The target is a DUF1128 domain-containing protein from Bacillaceae, or possibly one domain of it: MDLSVKSGENVAFMLEQMQKQMQVVNSGVMKPEDYDIEQYDDLKDLHAYVMKKNHFSVRETEGIIQELSDLRKK

The starting binder is a nanobody (VHH): QVQLQESGGGLVQAGGSLRLSCAASGNSDILIRMGWYRQAPGKEREFVAAIWRGGNARYADSVKGRFTISRDNAKNTVYLQMNSLKPEDTAVYYCASFLPLYWGQGTQVTVSS

Computed backbone of the complex, before any changes:
Amino acid sequence: MDLSVKSGENVAFMLEQMQKQMQVVNSGVMKPEDYDIEQYDDLKDLHAYVMKKNHFSVRETEGIIQELSDLRKK
Amino acid sequence: QVQLQESGGGLVQAGGSLRLSCAASGNSDILIRMGWYRQAPGKEREFVAAIWRGGNARYADSVKGRFTISRDNAKNTVYLQMNSLKPEDTAVYYCASFLPLYWGQGTQVTVSS
């Protein structure tokens, strides 16, 4: 998947990968429609950070969820 | 491994302006989000503003319209332009980065009435 191409499909892909990597269920911040072109590059940076990690503490997971929530379009 | 160095604090009269700077240095990957928190005497540290590497910014309600956060990614530096300062803005202002979490040492901002 070429994430340099900004698309809704790539947003959904990145969120799905992050959800799987973090083992998060029923998170309200994993809705692709909450992120558009203006948030794409910042979402991509967060995705890269998450995909580098193999383990997440509860606090790390909560922190990443908060970052996603804060990144959503207003 | 990352050091955050604040500057630009000081004493200013109400209605005045200050510009804070925070330069990041050291061996780090990327700094996804950088921002400012503040802590007044006897109070808990509170969020002021944050900016993502792509330029998205968020502000606490108490500073919206008065403060502007910006960043220069080439210099790994974040700025906080503080206008229309009020005595209640008096605090130590801390630069922070997130994921990974780093804190600066703080810079004192004092707004006299």

The site is a largely helical surface on which the target's Leu46, Tyr49, Ile64 and Leu71 lie among acidic residues, including Asp42, Asp45, Glu67 and Asp70. The nanobody meets it with all three binding loops, CDR1, CDR2 and CDR3. Residues are numbered sequentially along each chain, without an antibody numbering scheme, and every replacement is in the binder. All structures and outcomes here are computed predictions, not measurements. Each trial is compared with the current lead, the best design up to that point.

With Ile30Leu in CDR1, the binder is predicted to hold the target about as firmly as before. Isoleucine makes no steady contact here, and leucine only grazes the target's Lys52. An exchange of similar hydrophobic side chains at the rim seems to matter little, and the starting design remains the current lead.

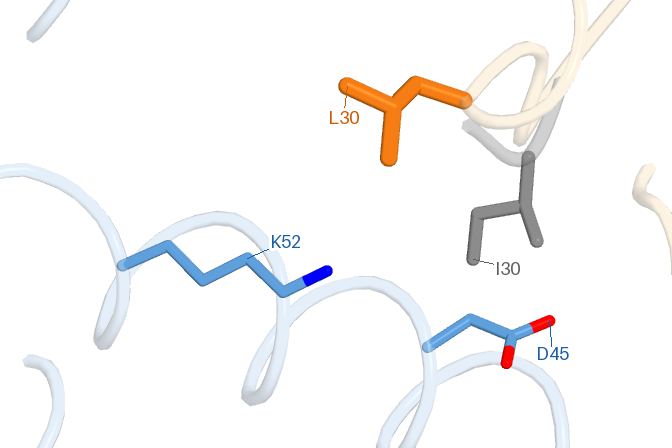
Ile30Leu near target Asp45 and Lys52, with the old side chain in gray, the new one in orange and target residues in blue. Dashes in these pictures mark polar contacts in a single prediction; the text counts only contacts that most of the models share.

Our model estimates that Pro100Gly in CDR3 boosts binding. Neither residue has a steady contact with the target, but the neighbors rearrange. The binder's Phe98 gains packing against target Leu46 and Tyr49, its Ile32 moves from Tyr49 to Leu46, and its Leu99 leaves Glu67. Removing proline's rigid ring plausibly lets the loop seat Phe98 on the hydrophobic patch. This variant becomes the current lead.

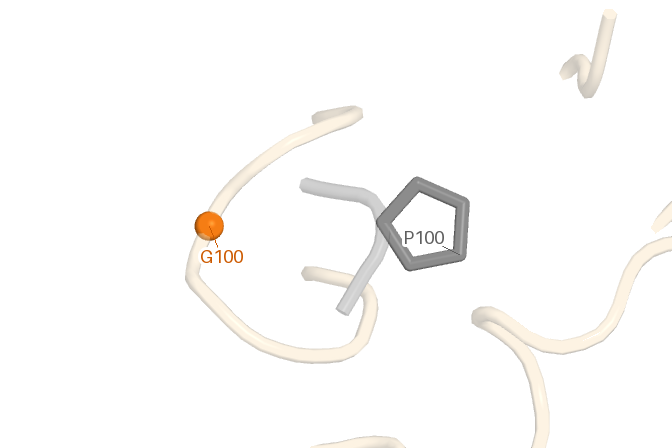
Pro100Gly, with the old binder laid onto the new pose and no target residue near enough to draw.

Checked in silico, Ile30Lys + Phe98Tyr, in CDR1 and CDR3, looks like a downgrade. In the current lead, Ile30 brushes the target's Tyr49, while Phe98 packs against Leu46, Tyr49 and Glu67. The variant has no reliable pose, so its contacts cannot be read. Both replacements add polarity near a hydrophobic surface, but their effects cannot be separated, and the pair is dropped.

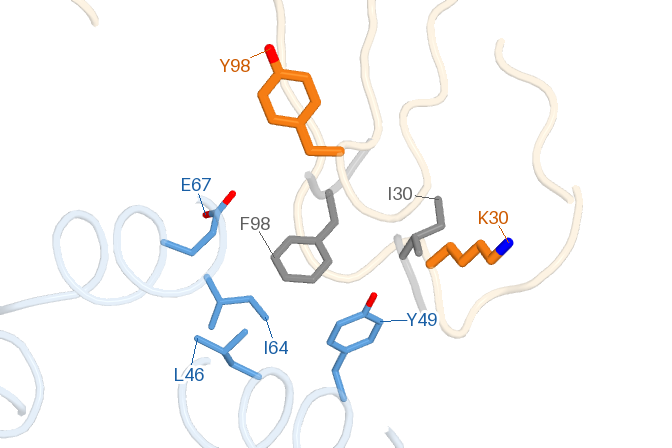
Ile30Lys + Phe98Tyr laid onto the earlier design's pose, beside target Leu46, Tyr49, Ile64 and Glu67.

With Phe98Tyr alone, the modelled binder holds the target less firmly. Tyrosine keeps the packing on the target's Tyr49 and adds a hydrogen bond to it, but gives up Leu46 and Glu67. New packing by the binder's Ile30, Ile32 and Leu99 does not make up the difference. The hydroxyl probably pulls the ring out of its best position, so Phe98 stays.

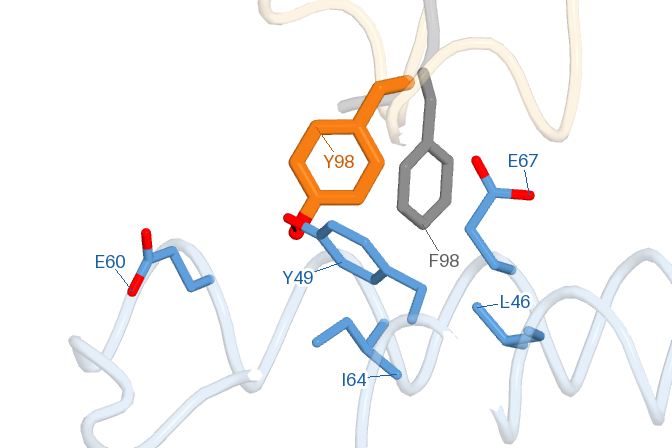
Phe98Tyr among target Leu46, Tyr49, Glu60, Ile64 and Glu67.

Our model estimates that Asp29Glu in CDR1 leaves binding about the same. Both acids form a salt bridge with the target's Lys52, and the longer glutamate also rests against Tyr49. A flexible lysine can presumably meet the charge at either length. The current lead keeps Asp29.

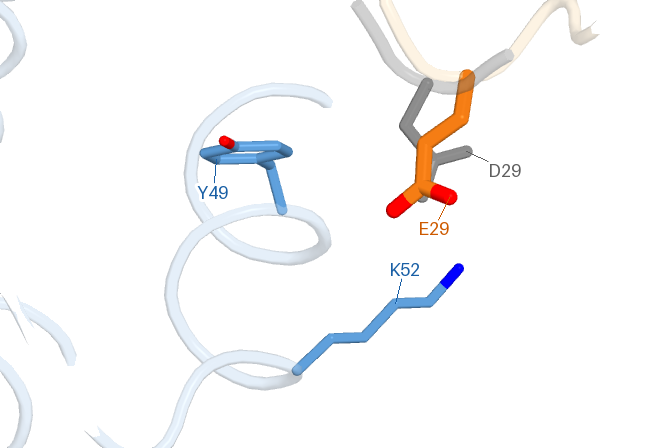
Asp29Glu beside target Tyr49 and Lys52.

Arg33Asn in CDR1, checked in silico, looks like a large upgrade. Arginine packs against the target's Glu67 and forms a salt bridge with it, whereas asparagine offers it a hydrogen bond. The binder's Trp52 now packs on Leu46 and leaves Asp70, and its Arg58 trades hydrogen bonds to the backbone of Asp70 and Arg72 for a salt bridge with Asp70. The smaller side chain may let these neighbors settle better, repaying the lost charge pair. The variant becomes the current lead.

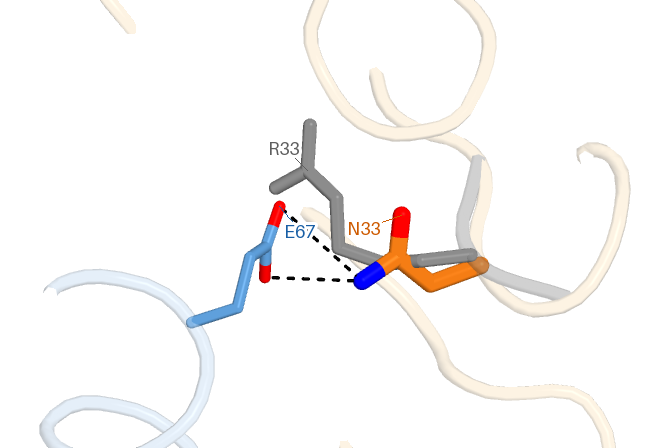
Arg33Asn beside target Glu67.

With Asp29Tyr + Leu101Ile, in CDR1 and CDR3, the binder is predicted to hold the target far less firmly. Asp29 had paired with the target's Lys52, and Leu101 had only skimmed Tyr49. No trustworthy pose emerges for the variant. Losing the charge pair could be responsible, as could branching next to the CDR3 backbone, and neither replacement is kept.

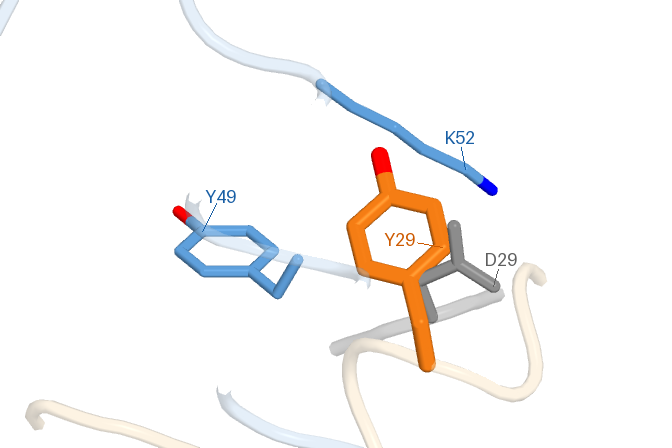
Asp29Tyr near target Tyr49 and Lys52.

Our model estimates that Gly54Leu in CDR2 greatly diminishes binding. The glycine backbone forms a hydrogen bond to the target's Asp42, and with leucine the complex cannot be placed with confidence. Glycine allows close approach and backbone angles that other residues resist, either of which may be needed here. Gly54 stays.

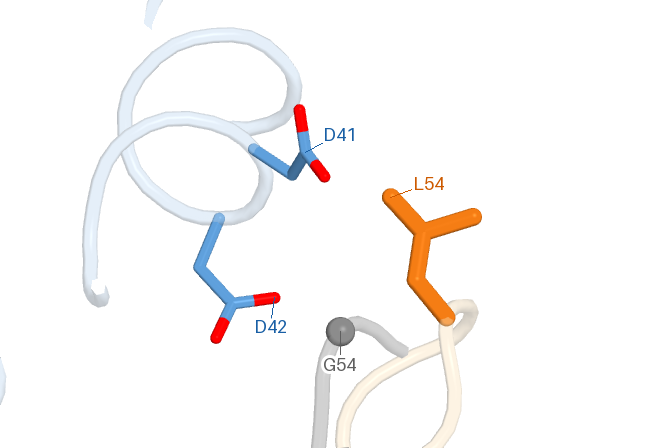
Gly54Leu near target Asp41 and Asp42.

Checked in silico, Ile30Leu + Gly55Gln, in CDR1 and CDR2, looks like an upgrade. Leu30 packs against the target's Tyr49, which isoleucine only brushed, while position 55 makes just glancing contact with Asp42 before and after. The new packing is a possible explanation, but Ile30Leu alone made no clear difference in an earlier design and Gly55Gln is not tested alone. The credit belongs to the pair, and both enter the current lead.

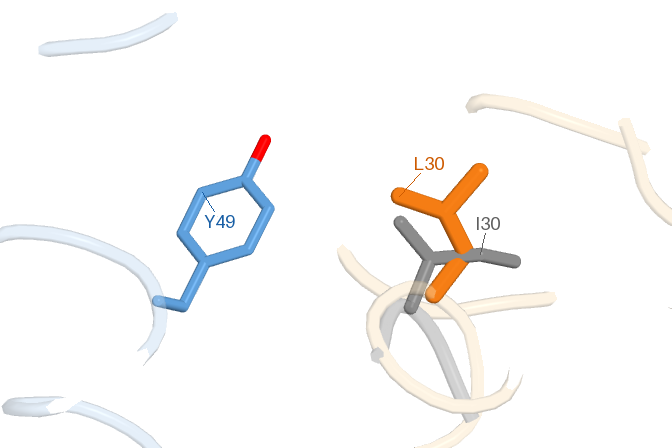
Ile30Leu beside target Tyr49.

With Ile32Leu + Asn56Arg, in CDR1 and CDR2, the predicted hold on the target is about as firm. Leucine packs on the target's Asp45 and Leu46, as isoleucine does. Arg56 keeps the contact with Leu71 but exchanges hydrogen bonds to Asp42 and the Glu38 backbone for bonds to the backbone of Asp70 and Arg72. The binder's Arg58 gains a salt bridge with Glu67, while its Trp52 loses Leu46. Gains and losses appear to cancel, and the current lead stands.

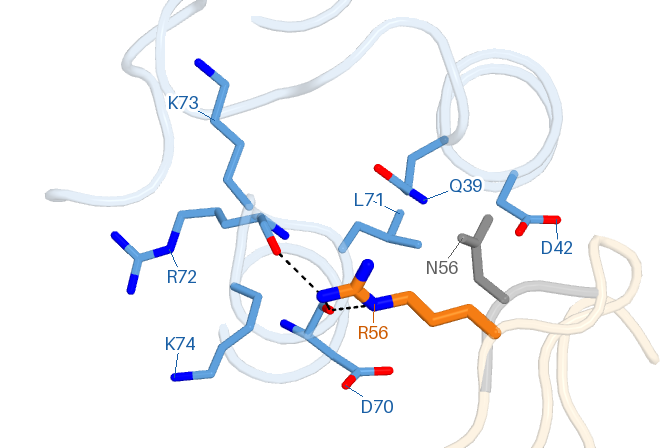
Asn56Arg among target Gln39, Asp42, Asp70, Leu71, Arg72 and Lys74.

Our model estimates that Asp29Ser + Arg53Asn, in CDR1 and CDR2, diminishes binding. Ser29 lacks the salt bridge with the target's Lys52 and merely grazes Tyr49, while Asn53 reduces the salt bridge with Asp45 to a hydrogen bond. The binder's Ile32 also loses Leu46, although its Arg58 gains a bridge to Glu67. Removing the original charge pairs is a likely cause, but the share of each is unknown. The pair is dropped.

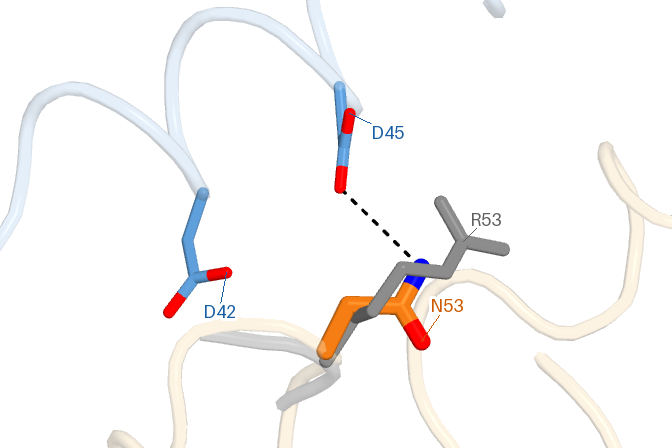
Arg53Asn beside target Asp42 and Asp45.

Gly54Leu, checked in silico on the present lead, looks like a large downgrade. This time a pose is available: leucine lies against the target's Asp41, the backbone hydrogen bond to Asp42 is gone, and the binder's Asn56 loses Leu71. This suggests that the bulky side chain displaces the loop from the acidic surface. Glycine is retained.

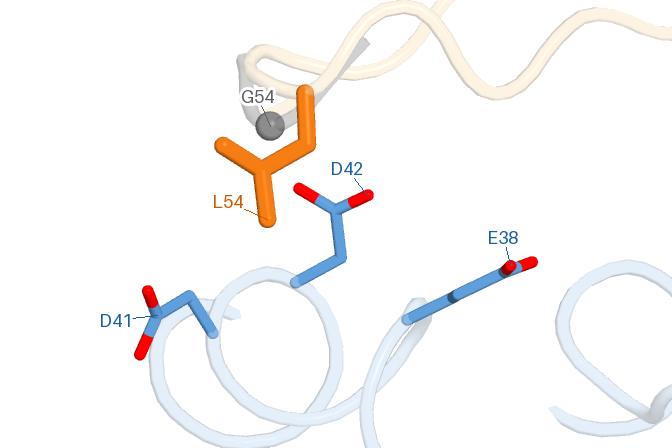
Gly54Leu near target Glu38, Asp41 and Asp42.

With Leu30Phe in CDR1, the modelled binder holds the target just about as firmly. Either side chain packs against the target's Tyr49, and the binder's Ile32 shifts from Leu46 to Tyr49. An aromatic ring seems to offer no advantage at this edge, so Leu30 remains.

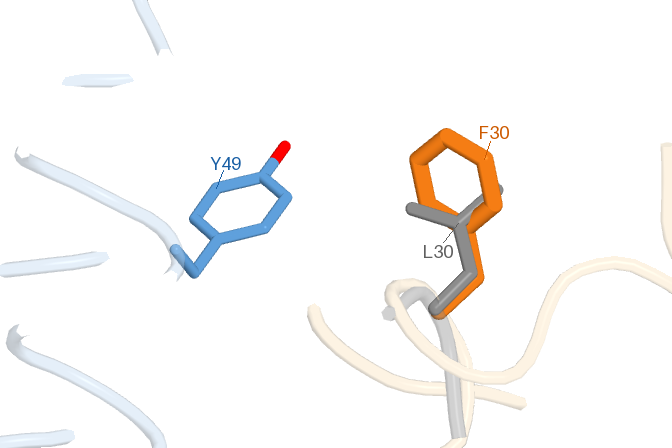
Leu30Phe beside target Tyr49.

Our model estimates that Asn33Arg, which restores the original CDR1 residue, sharply diminishes binding. In place of asparagine's hydrogen bond, arginine packs on the target's Glu67 and forms salt bridges with Glu67 and Asp70. However, the binder's Ile32 and Trp52 both lose Leu46, with Ile32 moving to Tyr49. In both directions, then, the smaller residue is favored and goes with Trp52 reaching Leu46, which suggests that fit outweighs charge here. Asn33 stays.

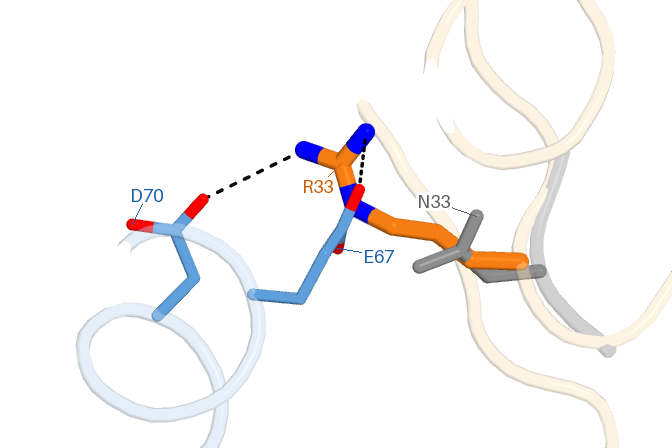
Asn33Arg beside target Glu67 and Asp70.

Checked in silico, Leu99Ile in CDR3 looks like a major downgrade. Leucine packs against the target's Tyr49, Gly63 and Ile64, whereas isoleucine keeps Tyr49 but turns to Leu46 and Glu67. The binder's Ile32 loses Leu46, and its Asn56 loses both Leu71 and the bond to the Glu38 backbone. The isomers are similarly hydrophobic, so the position of the branch probably spoils the fit. Leu99 is kept.

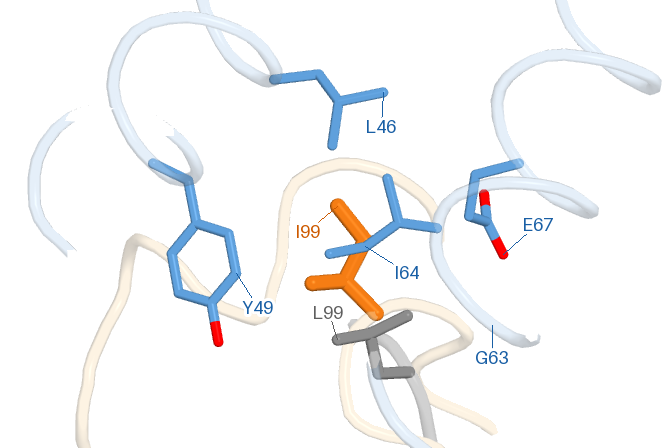
Leu99Ile among target Leu46, Tyr49, Gly63, Ile64 and Glu67.

With Asn56Tyr in CDR2, the binder is expected to hold the target less firmly. Tyrosine packs on the target's Gln39 and Leu71 and bonds to the Asp70 backbone, but lacks asparagine's hydrogen bonds to Glu38 and Asp42. The binder's Ile32 loses Leu46 as its Arg58 gains a bridge to Glu67. The arginine variant lost the same hydrogen bonds without a net cost, so the ring's poorer fit may also matter. The current lead keeps Asn56.

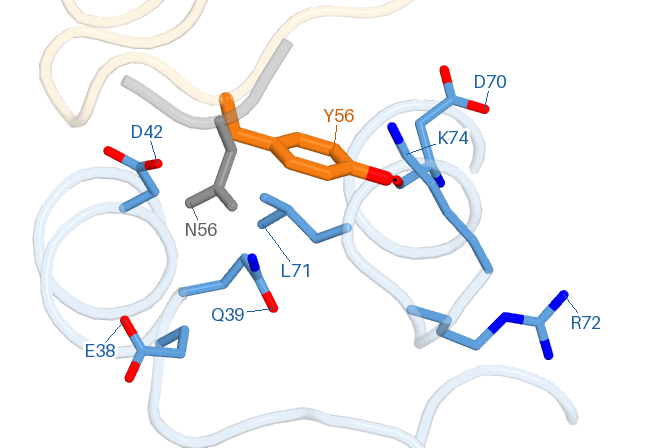
Asn56Tyr among target Glu38, Gln39, Asp42, Asp70 and Leu71.

Our model estimates that Asp29Glu, made on the present lead, does not appreciably change binding. The salt bridge with the target's Lys52 persists, and glutamate adds some packing against that lysine. Once more the length of the acid seems unimportant, and Asp29 remains.

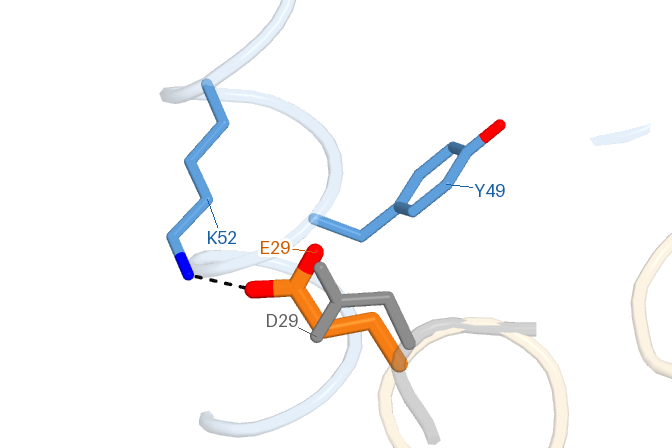
Asp29Glu near target Tyr49 and Lys52.

Phe98Leu in CDR3, checked in silico, looks like a large downgrade. Phenylalanine spans the target's Leu46, Tyr49 and Glu67, but leucine reaches only Tyr49. The binder's Leu99 leaves Tyr49 and its Asn56 leaves Leu71, and new contacts from Asn33 and Leu99 to Glu67 do not compensate. As with tyrosine, losing the span across the patch is the likely cost. Phe98 stays.

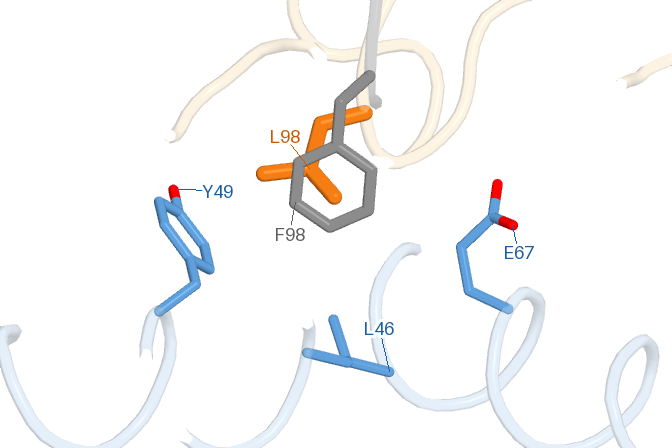
Phe98Leu among target Leu46, Tyr49 and Glu67.

The best design overall carries Ile30Leu + Arg33Asn + Gly55Gln + Pro100Gly. It has a confidently modelled interface and is predicted to bind far better than the starting nanobody. Its sequence is: QVQLQESGGGLVQAGGSLRLSCAASGNSDLLINMGWYRQAPGKEREFVAAIWRGQNARYADSVKGRFTISRDNAKNTVYLQMNSLKPEDTAVYYCASFLGLYWGQGTQVTVSS

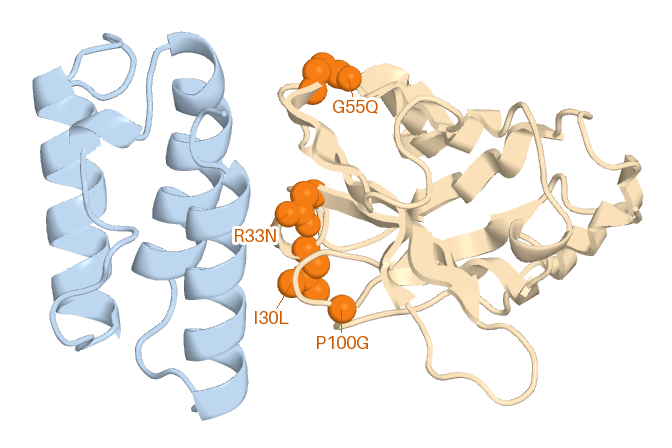
The final complex, with the target in pale blue, the binder in pale orange and the side chains that differ from the start as orange spheres.

The predictions favor a binder that closely covers the target's hydrophobic patch. Phe98 spans Leu46 and Tyr49, Leu99 reaches Tyr49, Gly63 and Ile64, and Ile32 and Trp52 close in on Leu46. Shape matters here, since tyrosine or leucine at binder position 98 and isoleucine at 99 all fare worse. Glycine is preferred to proline at 100, apparently by freeing the loop, while position 30 accepts leucine or phenylalanine against Tyr49.

Around the patch, the predictions favor a compact, neutral asparagine at binder position 33 facing the target's Glu67, and glycine at 54 with its backbone bonded to Asp42. Position 56 suits asparagine, with arginine tolerated alongside Leu32. The favored design also pairs an acid at 29 with the target's Lys52, Arg53 with Asp45 and Arg58 with Asp70, although none of these bridges is tested in isolation. The choices to avoid are leucine at 54, tyrosine at 56, removing the charges at 29 and 53 together, and arginine at 33, where even well-matched charges appear to cost more in packing than they return.